# Fitting a nanobody to a bacterial sulfurtransferase

The surface this nanobody covers on its target, a bacterial sulfurtransferase, is built from several helical stretches and a connecting loop. Greasy side chains lie among charged and polar ones.

Target sequence: MSIIVNGKTINLDEEGFLVNLEDWDEDVAEHLAKNEGLEISTEHSLLIHKAREFYLEKQNTPSTREVIHMIADNLGQDPIVDRRSIDKYLYQLFPHGPDKQLAKLAGLPKPLPSDTEA

Starting nanobody: QVQLVESGGGLVQAGGTLKLSCAASGSIDLGMANAWYRQAPGKQRELVASIFGVVLIYYADSVKGRFTISKDNAENTLYLRMNSLKPEDTAVYYCKAYIVENYNIYPYWGQGTQVTVSS

Folding the sequences together gives this model.
């Protein structure tokens, strides 16, 4: 299937992921977010950027666990920062699954399945 | 440069109520993690309350049930409502925020507001 962004046709797979990862830009991300029922906040933009940096470095889409690590590392050893709070916050930002929704909005390949199926 | 500005401090009698506010210069988003700390004379700065997102809230045992942290996303303002104040609550109160700049997260502290609770 496809969407049109700034007069350009952008091809998506059956699940709504970009077919060509080079088609991604911030306007494409906004369009994909609306299709997911989301509005991109400052925090969504941060995580999208961090996910794209991760992909450029590691050649892999970050898992939810890796996203939690990225946030925790940025917040240091402050007592208000714990991984369970970050995990819950990620589900507030991405109600249908942080790994899939973040990857989709960041124009990255579909993440590998979690080790834990439940 | 981003500056956090606290307000609402002052002198109050024991049992009284104060409401502290904190906002960033330029009305900048306070980010995902915000907190109130306090420092009494001769003591180390201590965490009073924190909020992660909108609903993930922590209180120090010494203030639980008396203080309420909240955040107004429309005004980008962090609050601390302090009820049933005690002389031991006397301190300089600081807000802390983790603010997004250039796709990074940076910690910022306010300059503090004095709260004095008389017996």
């Amino acid at each position: 299937m496809s969407i049109i962004v700034n007069g350009k046709t952008i091809n998506l797979d059956e699940e709504g992921f970009l077919v060509n990862l080079e088609d991604w830009d911030e306007d494409v991300a906004e369009h994909l977010a609306k299709n997911e029922g989301l509005e991109i906040s400052t925090e969504h933009s941060l995580l999208i950027h961090k996910a794209r940096e991760f992909y450029l470095e590691k050649q892999n889409t970050p898992s939810t666990r890796e996203v939690i690590h990225m946030i925790a590392d940025n917040l240091g050893q402050d007592p208000i920062v714990d991984r369970r709070s970050i995990d819950k916050y990620l589900y507030q930002l991405f109600p249908h699954g942080p790994d899939k929704q973040l990857a989709k909005l960041a124009g990255l390949p579909k993440p590998l399945p979690s080790d834990t199926e439940a | 440069q981003v500056q956090l500005v606290e307000s609402g401090g002052g002198l109050v009698q024991a049992g009284g109520t104060l409401k502290l506010s904190c906002a960033a210069s330029g009305s900048i988003d306070l980010g995902m993690a915000n907190a109130w700390y306090r420092q009494a004379p001769g003591k180390q700065r201590e965490l009073v309350a924190s909020i992660f997102g909108v609903v993930l809230i922590y209180y120090a045992d010494s203030v639980k049930g008396r203080f309420t942290i909240s955040k107004d996303n429309a005004e980008n303002t962090l609050y601390l409502r302090m009820n049933s104040l005690k002389p031991e609550d006397t301190a300089v109160y600081y807000c802390k925020a983790y603010i997004v700049e250039n796709y990074n997260i940076y910690p910022y502290w306010g300059q503090g507001t004095q709260v004095t609770v008389s017996s």

The structures are computed, and every effect on binding is a judgement drawn from a predicted interface, not a measurement. Numbering runs sequentially along each chain, with no antibody scheme. Changed residues always belong to the binder, and the residues they touch to the target. Each candidate is compared with the template, the best design so far.

## Around the target's Ile80 and Ser85

Does Asn34→Thr + Ser50→Ile + Leu56→Tyr + Asn104→Tyr hold the target more firmly? Asn34 grazes Ile80, Ser50 rests on it, Leu56 meets Ser85 and Lys88, and Asn104 hydrogen-bonds to Lys50. No, the predicted grip weakens. Ile50 shifts to Val81 and Tyr56 bonds to Ser85, but both binder hydrogen bonds to the target's Lys50 vanish, which may contribute.

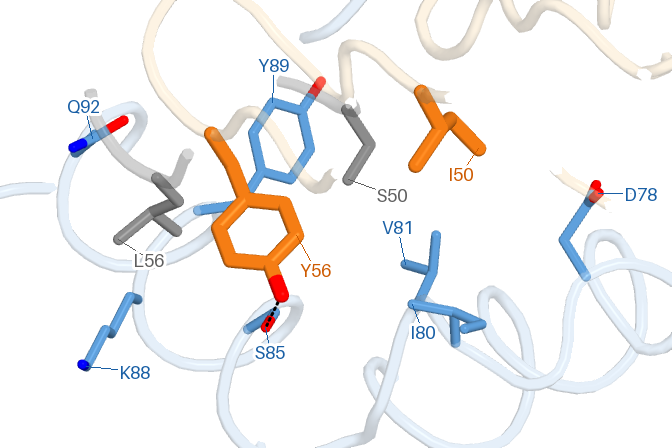
Leu56→Tyr and Ser50→Ile near the target's Ile80, Val81 and Ser85, with old side chains gray, new ones orange and target residues blue. These views use one predicted model apiece and draw its polar contacts as dashes; some don't hold up in repeat predictions, and the text doesn't count them.

Do we lose affinity with Tyr58→Asn, at a position without a steady contact? No, predicted affinity holds. Asn58 makes no lasting contact either, and the template stays.

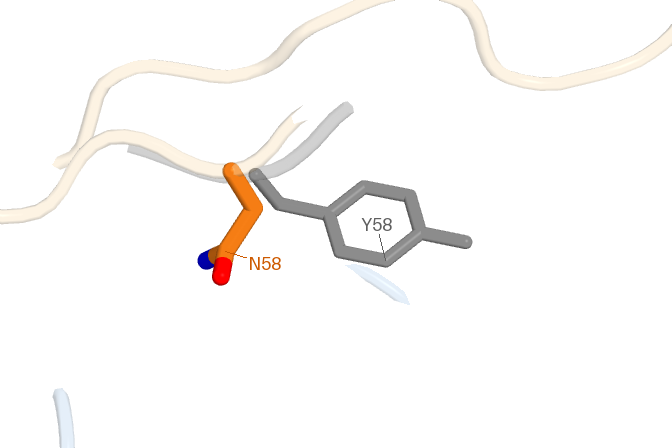
Tyr58→Asn, with no target residue close enough to draw.

What does Asn34→Trp + Phe52→Gln + Leu56→Ile + Asn104→Phe do to binding? Besides the contacts described above, this involves Phe52, which lies against Leu75, Ser85, Ile86 and Tyr89. Modelled binding is about the same. Gln52 bonds to Asp82's backbone, Ile56 loses touch, Phe104 meets Asn74, and the CDR1 backbone bonds to Glu43. Gains and losses may cancel.

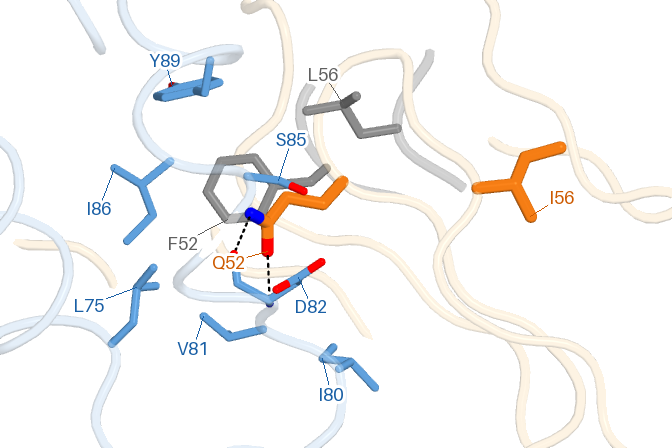
Phe52→Gln and Leu56→Ile near the target's Asp82, Ser85 and Tyr89.

## CDR3 and the target's Leu46

Is Ile105→Val an improvement, given that Ile105 nestles against Leu46, Asn74 and Leu75? No, it is a large predicted step backward. No reliable pose emerges, so contacts cannot explain why one methyl group matters so much in this template.

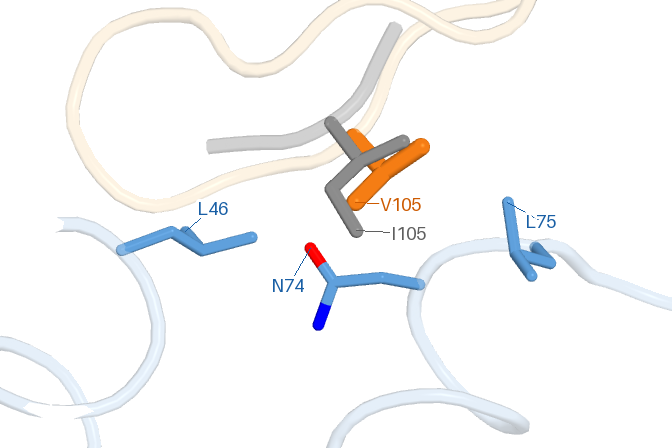
Ile105→Val laid onto the template's pose, beside the target's Leu46, Asn74 and Leu75.

Does Val100→Ile, where valine touches Thr42 and Leu46, tighten the hold? Yes, the modelled hold is firmer, and this becomes the template. Ile100 keeps both contacts and reaches Glu43, so its extra carbon probably fills spare room along that helix.

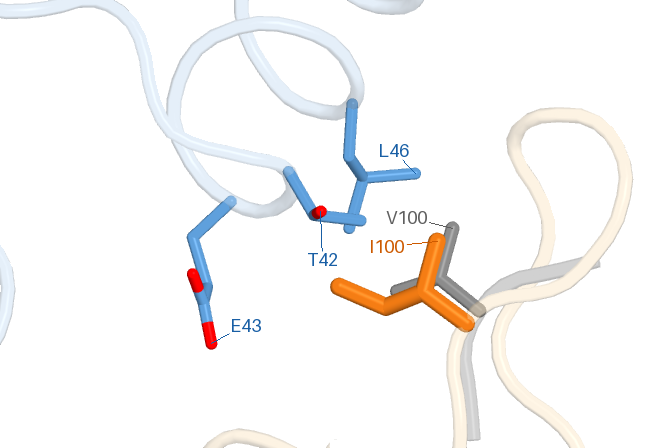
Val100→Ile against the target's Thr42, Glu43 and Leu46.

## The Tyr89 helix and the Asp78 loop

Does Asn34→Val + Phe52→Leu + Tyr58→Asn cost affinity? Asn34 skims Ile80, Phe52 now covers Ser85, Ile86 and Tyr89, and Tyr58 has no stable partner. No, predicted affinity rises, and all three changes carry forward. Leu52 retains Ser85 and Tyr89, the binder's Leu56 reaches Tyr89, and its Asp29 no longer sits near the like-charged Glu43. No single change can take the credit.

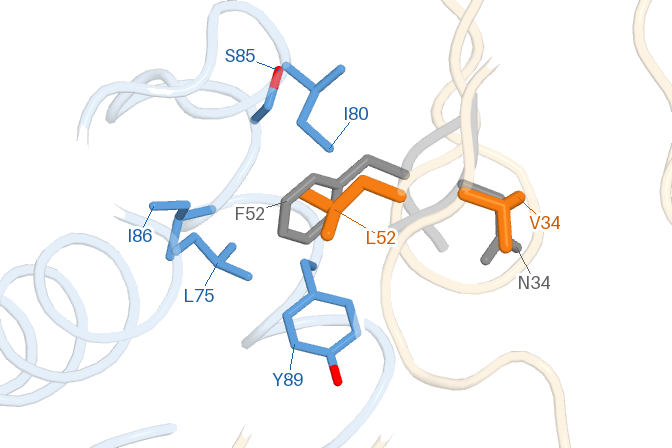
Phe52→Leu and Asn34→Val near the target's Ile80, Ser85 and Tyr89.

How does Tyr98→Phe affect binding? Tyr98 lies on Leu75, Asp78 and Ile80, hydrogen-bonding to Asp78 and the Leu75 backbone. The predicted effect is neutral, so tyrosine stays. Phe98 loses both bonds but keeps the packing, suggesting that the ring matters more than its hydroxyl.

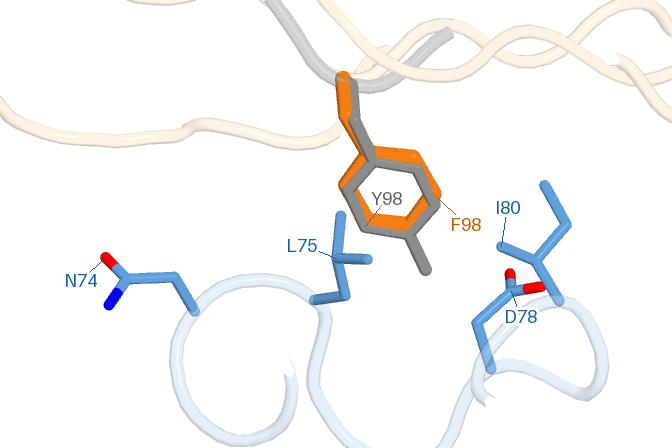
Tyr98→Phe among the target's Leu75, Asp78 and Ile80.

Is Ser50→Thr + Leu52→Ile + Tyr98→Gly + Ile105→Lys better? The old residues span Ile80, Ser85, Tyr89 and the patch around Leu75. No, it is predicted to be far worse, with no trustworthy pose. Deleting a ring and putting charge beside greasy residues are plausible causes, though neither is isolated.

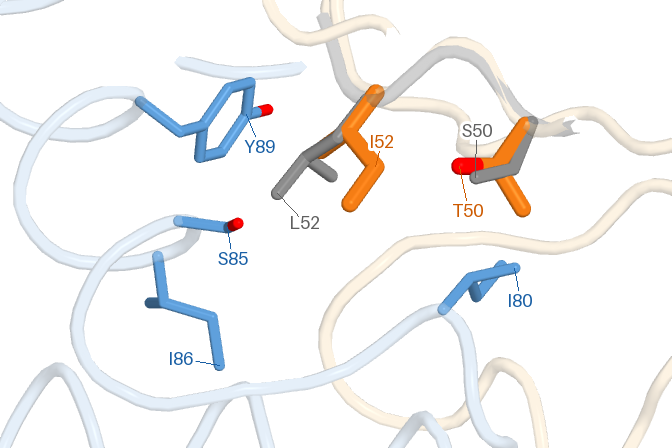
Leu52→Ile and Ser50→Thr laid onto the template's pose, near the target's Ile80, Ser85 and Tyr89.

Is the target held more firmly after Leu52→Ala, which replaces a contact with Ser85 and Tyr89? No, much less firmly in the prediction. Ala52 only brushes Ile80, and the binder's Tyr98 loses its bond to Leu75. Alanine is probably too small to fill this space.

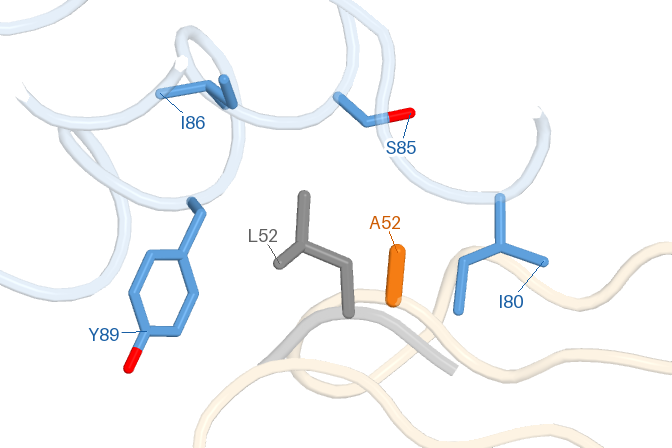
Leu52→Ala near the target's Ile80, Ser85, Ile86 and Tyr89.

Do we give up affinity with Tyr98→Arg, replacing the ring over Leu75, Asp78 and Ile80? Yes, computed affinity falls. Arg98 forms a salt bridge with Asp78 but leaves Ile80. This partly greasy site seems to prefer a ring to a flexible, charged chain.

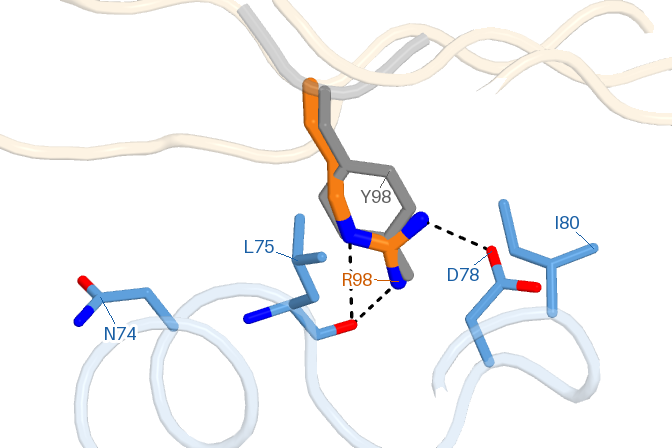
Tyr98→Arg beside the target's Leu75, Asp78 and Ile80.

## From Gln92 across to Thr42

What is the effect of Val55→Asn, where valine hardly reaches Gln92? Predicted binding improves, giving a new template. Asn55 hydrogen-bonds to Gln92, and this pairing of amides probably outweighs the packing lost elsewhere on Glu43 and Leu46.

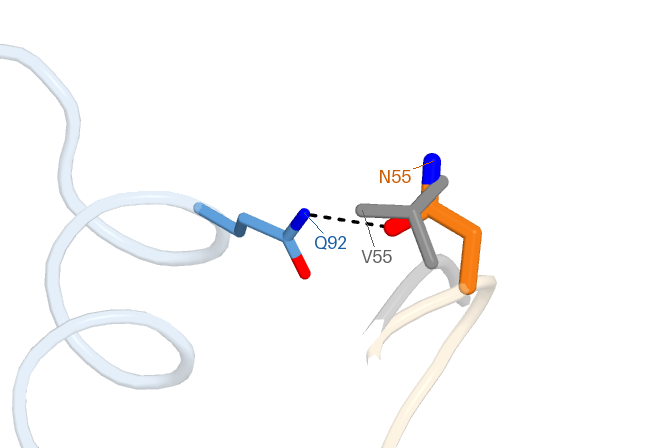
Val55→Asn beside the target's Gln92.

Does Gly53→Ala + Tyr98→Arg + Ile105→Leu improve on that? Gly53 grazes Glu43 and Tyr89, Tyr98 bonds to Leu75 and Asp78, and Ile105 meets Leu46, Asn74 and Leu75. No, the prediction is much poorer and yields no dependable pose. Arg98 was already unfavourable alone, but the other two may add to the loss.

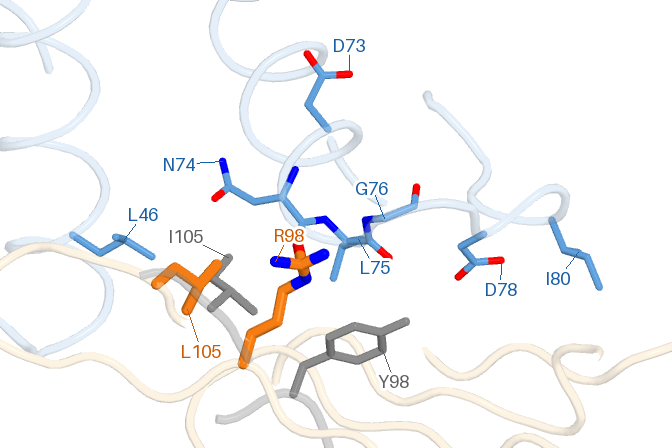
Tyr98→Arg and Ile105→Leu near the target's Leu46, Leu75 and Asp78.

Does Leu30→Asn + Leu56→Val + Tyr98→Phe + Ile105→Val give a firmer hold? Leu30 has no steady partner, Leu56 touches Lys88, Tyr89 and Gln92, and Tyr98 and Ile105 share Leu75. Yes, the modelled hold is firmer, and all four enter the template. Asn30 bonds to Thr42, Val56 rests on Ser85, Lys88 and Tyr89, and Phe98 covers Leu75, Asp78 and Ile80. Val105, so damaging alone earlier, sits on Leu46 and Asn74. The binder's Met32 also reaches Leu46, perhaps compensating for the smaller side chain.

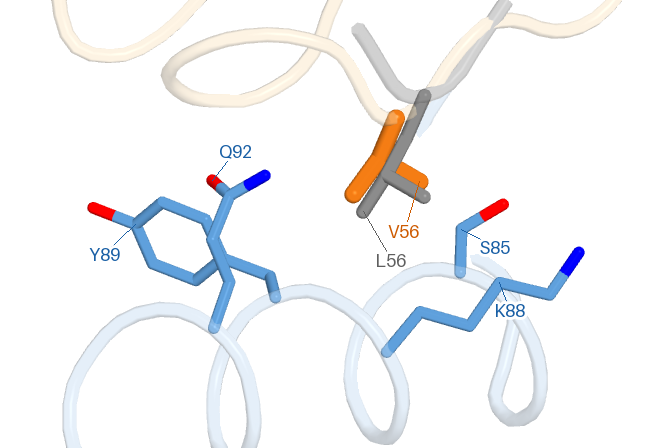
Leu56→Val beside the target's Ser85, Lys88, Tyr89 and Gln92.

## The patch between Leu75 and Tyr89

Do we lose affinity with Met32→Leu + Asn55→Pro + Asn58→Lys + Phe98→Tyr? Met32 spans Leu46, Ile71, Leu75 and Tyr89, Asn55 bonds to Gln92, Asn58 now bonds to Ser85, and Phe98 lies by Asp78. Yes, predicted affinity drops steeply. Leu32 keeps only Tyr89 and Pro55 loses the Gln92 bond. Those losses seem to outweigh Lys58's salt bridge to Asp82 and Tyr98's bond to Asp78.

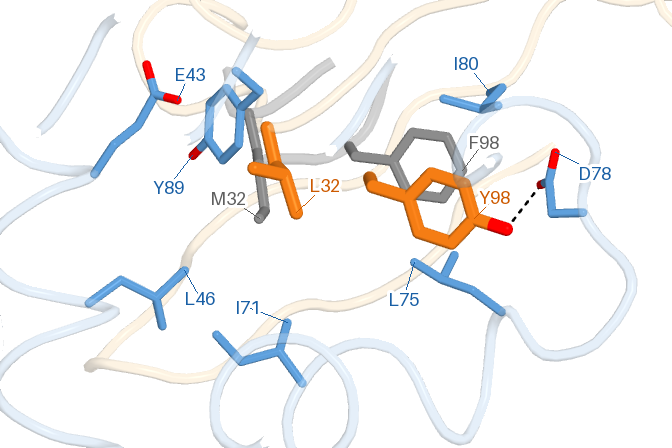
Met32→Leu and Phe98→Tyr among the target's Leu46, Ile71, Leu75, Asp78 and Tyr89.

How does binding respond to Leu52→Arg + Val56→Thr + Ile100→Val? Leu52 and Val56 share Ser85 and Tyr89, while Ile100 meets Thr42, Glu43 and Leu46. It suffers badly in the model. Arg52 bonds to Ser85 and the Pro79 and Ile80 backbones, and Thr56 bonds to Gln92, but Val100 loses Glu43. The new polar contacts probably cannot replace the nonpolar packing.

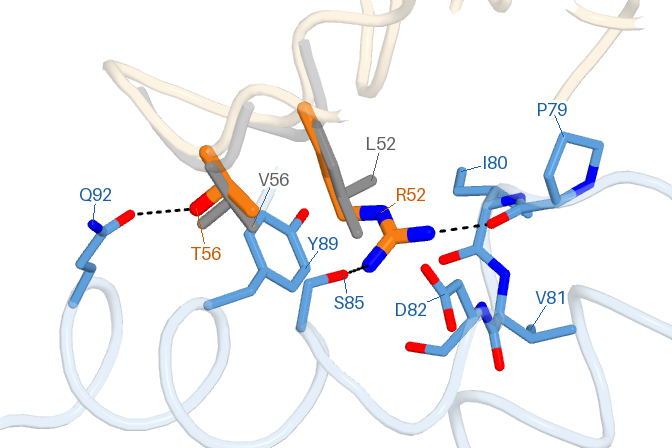
Leu52→Arg and Val56→Thr near the target's Pro79, Ile80, Ser85 and Gln92.

Is Leu52→Phe + Gly53→Pro + Asn55→Arg + Val105→Leu a step forward? Leu52 touches Ser85, Ile86 and Tyr89, Gly53 skims Tyr89, Asn55 bonds to Gln92, and Val105 meets Leu46 and Asn74. No, it is a large predicted setback. Pro53 takes over Tyr89 from position 52, Arg55 loses contact, and Leu105 shifts to Ile71 and Leu75. The binder's Met32 loses Leu46 and Ile71, so the added bulk may be displacing it.

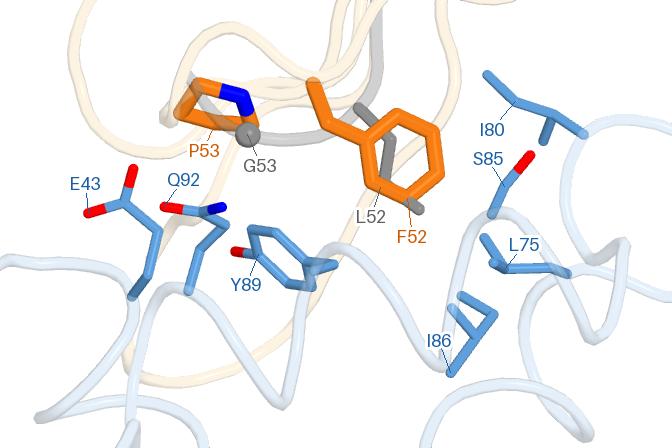
Leu52→Phe and Gly53→Pro near the target's Ser85, Ile86 and Tyr89.

## The margins of CDR3 and CDR1

Does Ile99→Val, at a position with no lasting contact, strengthen the grip? No, the predicted grip is about as firm, and isoleucine stays. Valine finds no partner either.

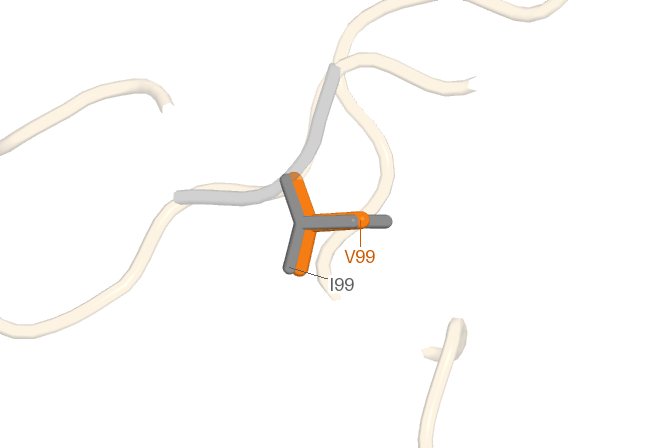
Ile99→Val, with no target residue close enough to draw.

Does Gly31→Phe, where glycine just brushes Glu43, cost affinity? No, computed affinity is kept, and the template stands. Phe31 makes no steady contact and the binder's Asn30 loses its bond to Thr42, suggesting that bond is dispensable.

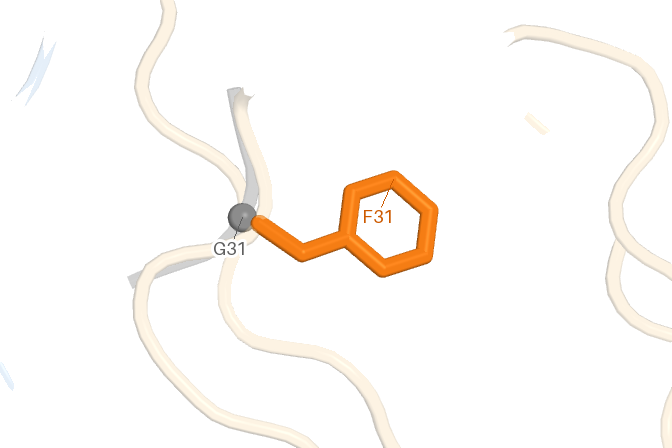
Gly31→Phe, with no target residue close enough to draw.

## What this target wants

The best design is the template completed by Leu30→Asn + Leu56→Val + Tyr98→Phe + Ile105→Val. It is predicted to bind far better than the start, with a confidently modelled interface.

Final nanobody: QVQLVESGGGLVQAGGTLKLSCAASGSIDNGMAVAWYRQAPGKQRELVASILGVNVINYADSVKGRFTISKDNAENTLYLRMNSLKPEDTAVYYCKAFIIENYNVYPYWGQGTQVTVSS

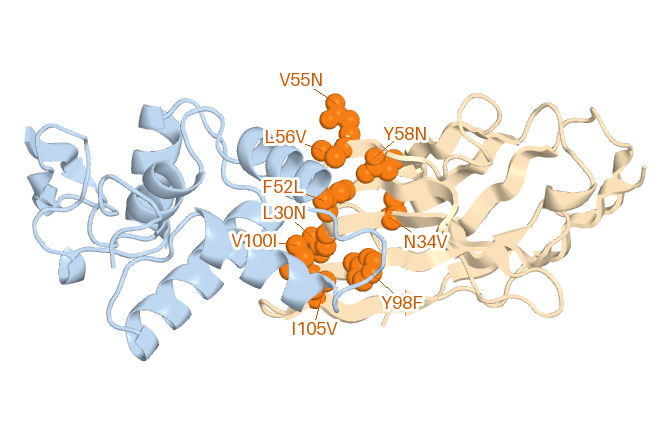
The final complex, with the target pale blue, the binder pale orange and side chains that differ from the start as orange spheres.

The predictions favor a nonpolar core. On the binder, that means Met32 reaching across Leu46, Ile71, Leu75 and Tyr89, leucine at 52 against the Tyr89 helix, an aromatic ring at 98 over Leu75 and Ile80, and isoleucine at 100 beside Leu46. Position 105 suits isoleucine or valine, though valine works only in the company of other changes.

Around that core they favor polar partners, most clearly Asn55 for the target's Gln92. The binder's Tyr37 and Lys96 also engage Asp78 in both the starting and final models, although neither is varied. Positions 31 and 99 tolerate the changes tried.

The predictions argue against shrinking position 52 to alanine, putting arginine at 98, or trading core packing for extra hydrogen bonds and salt bridges.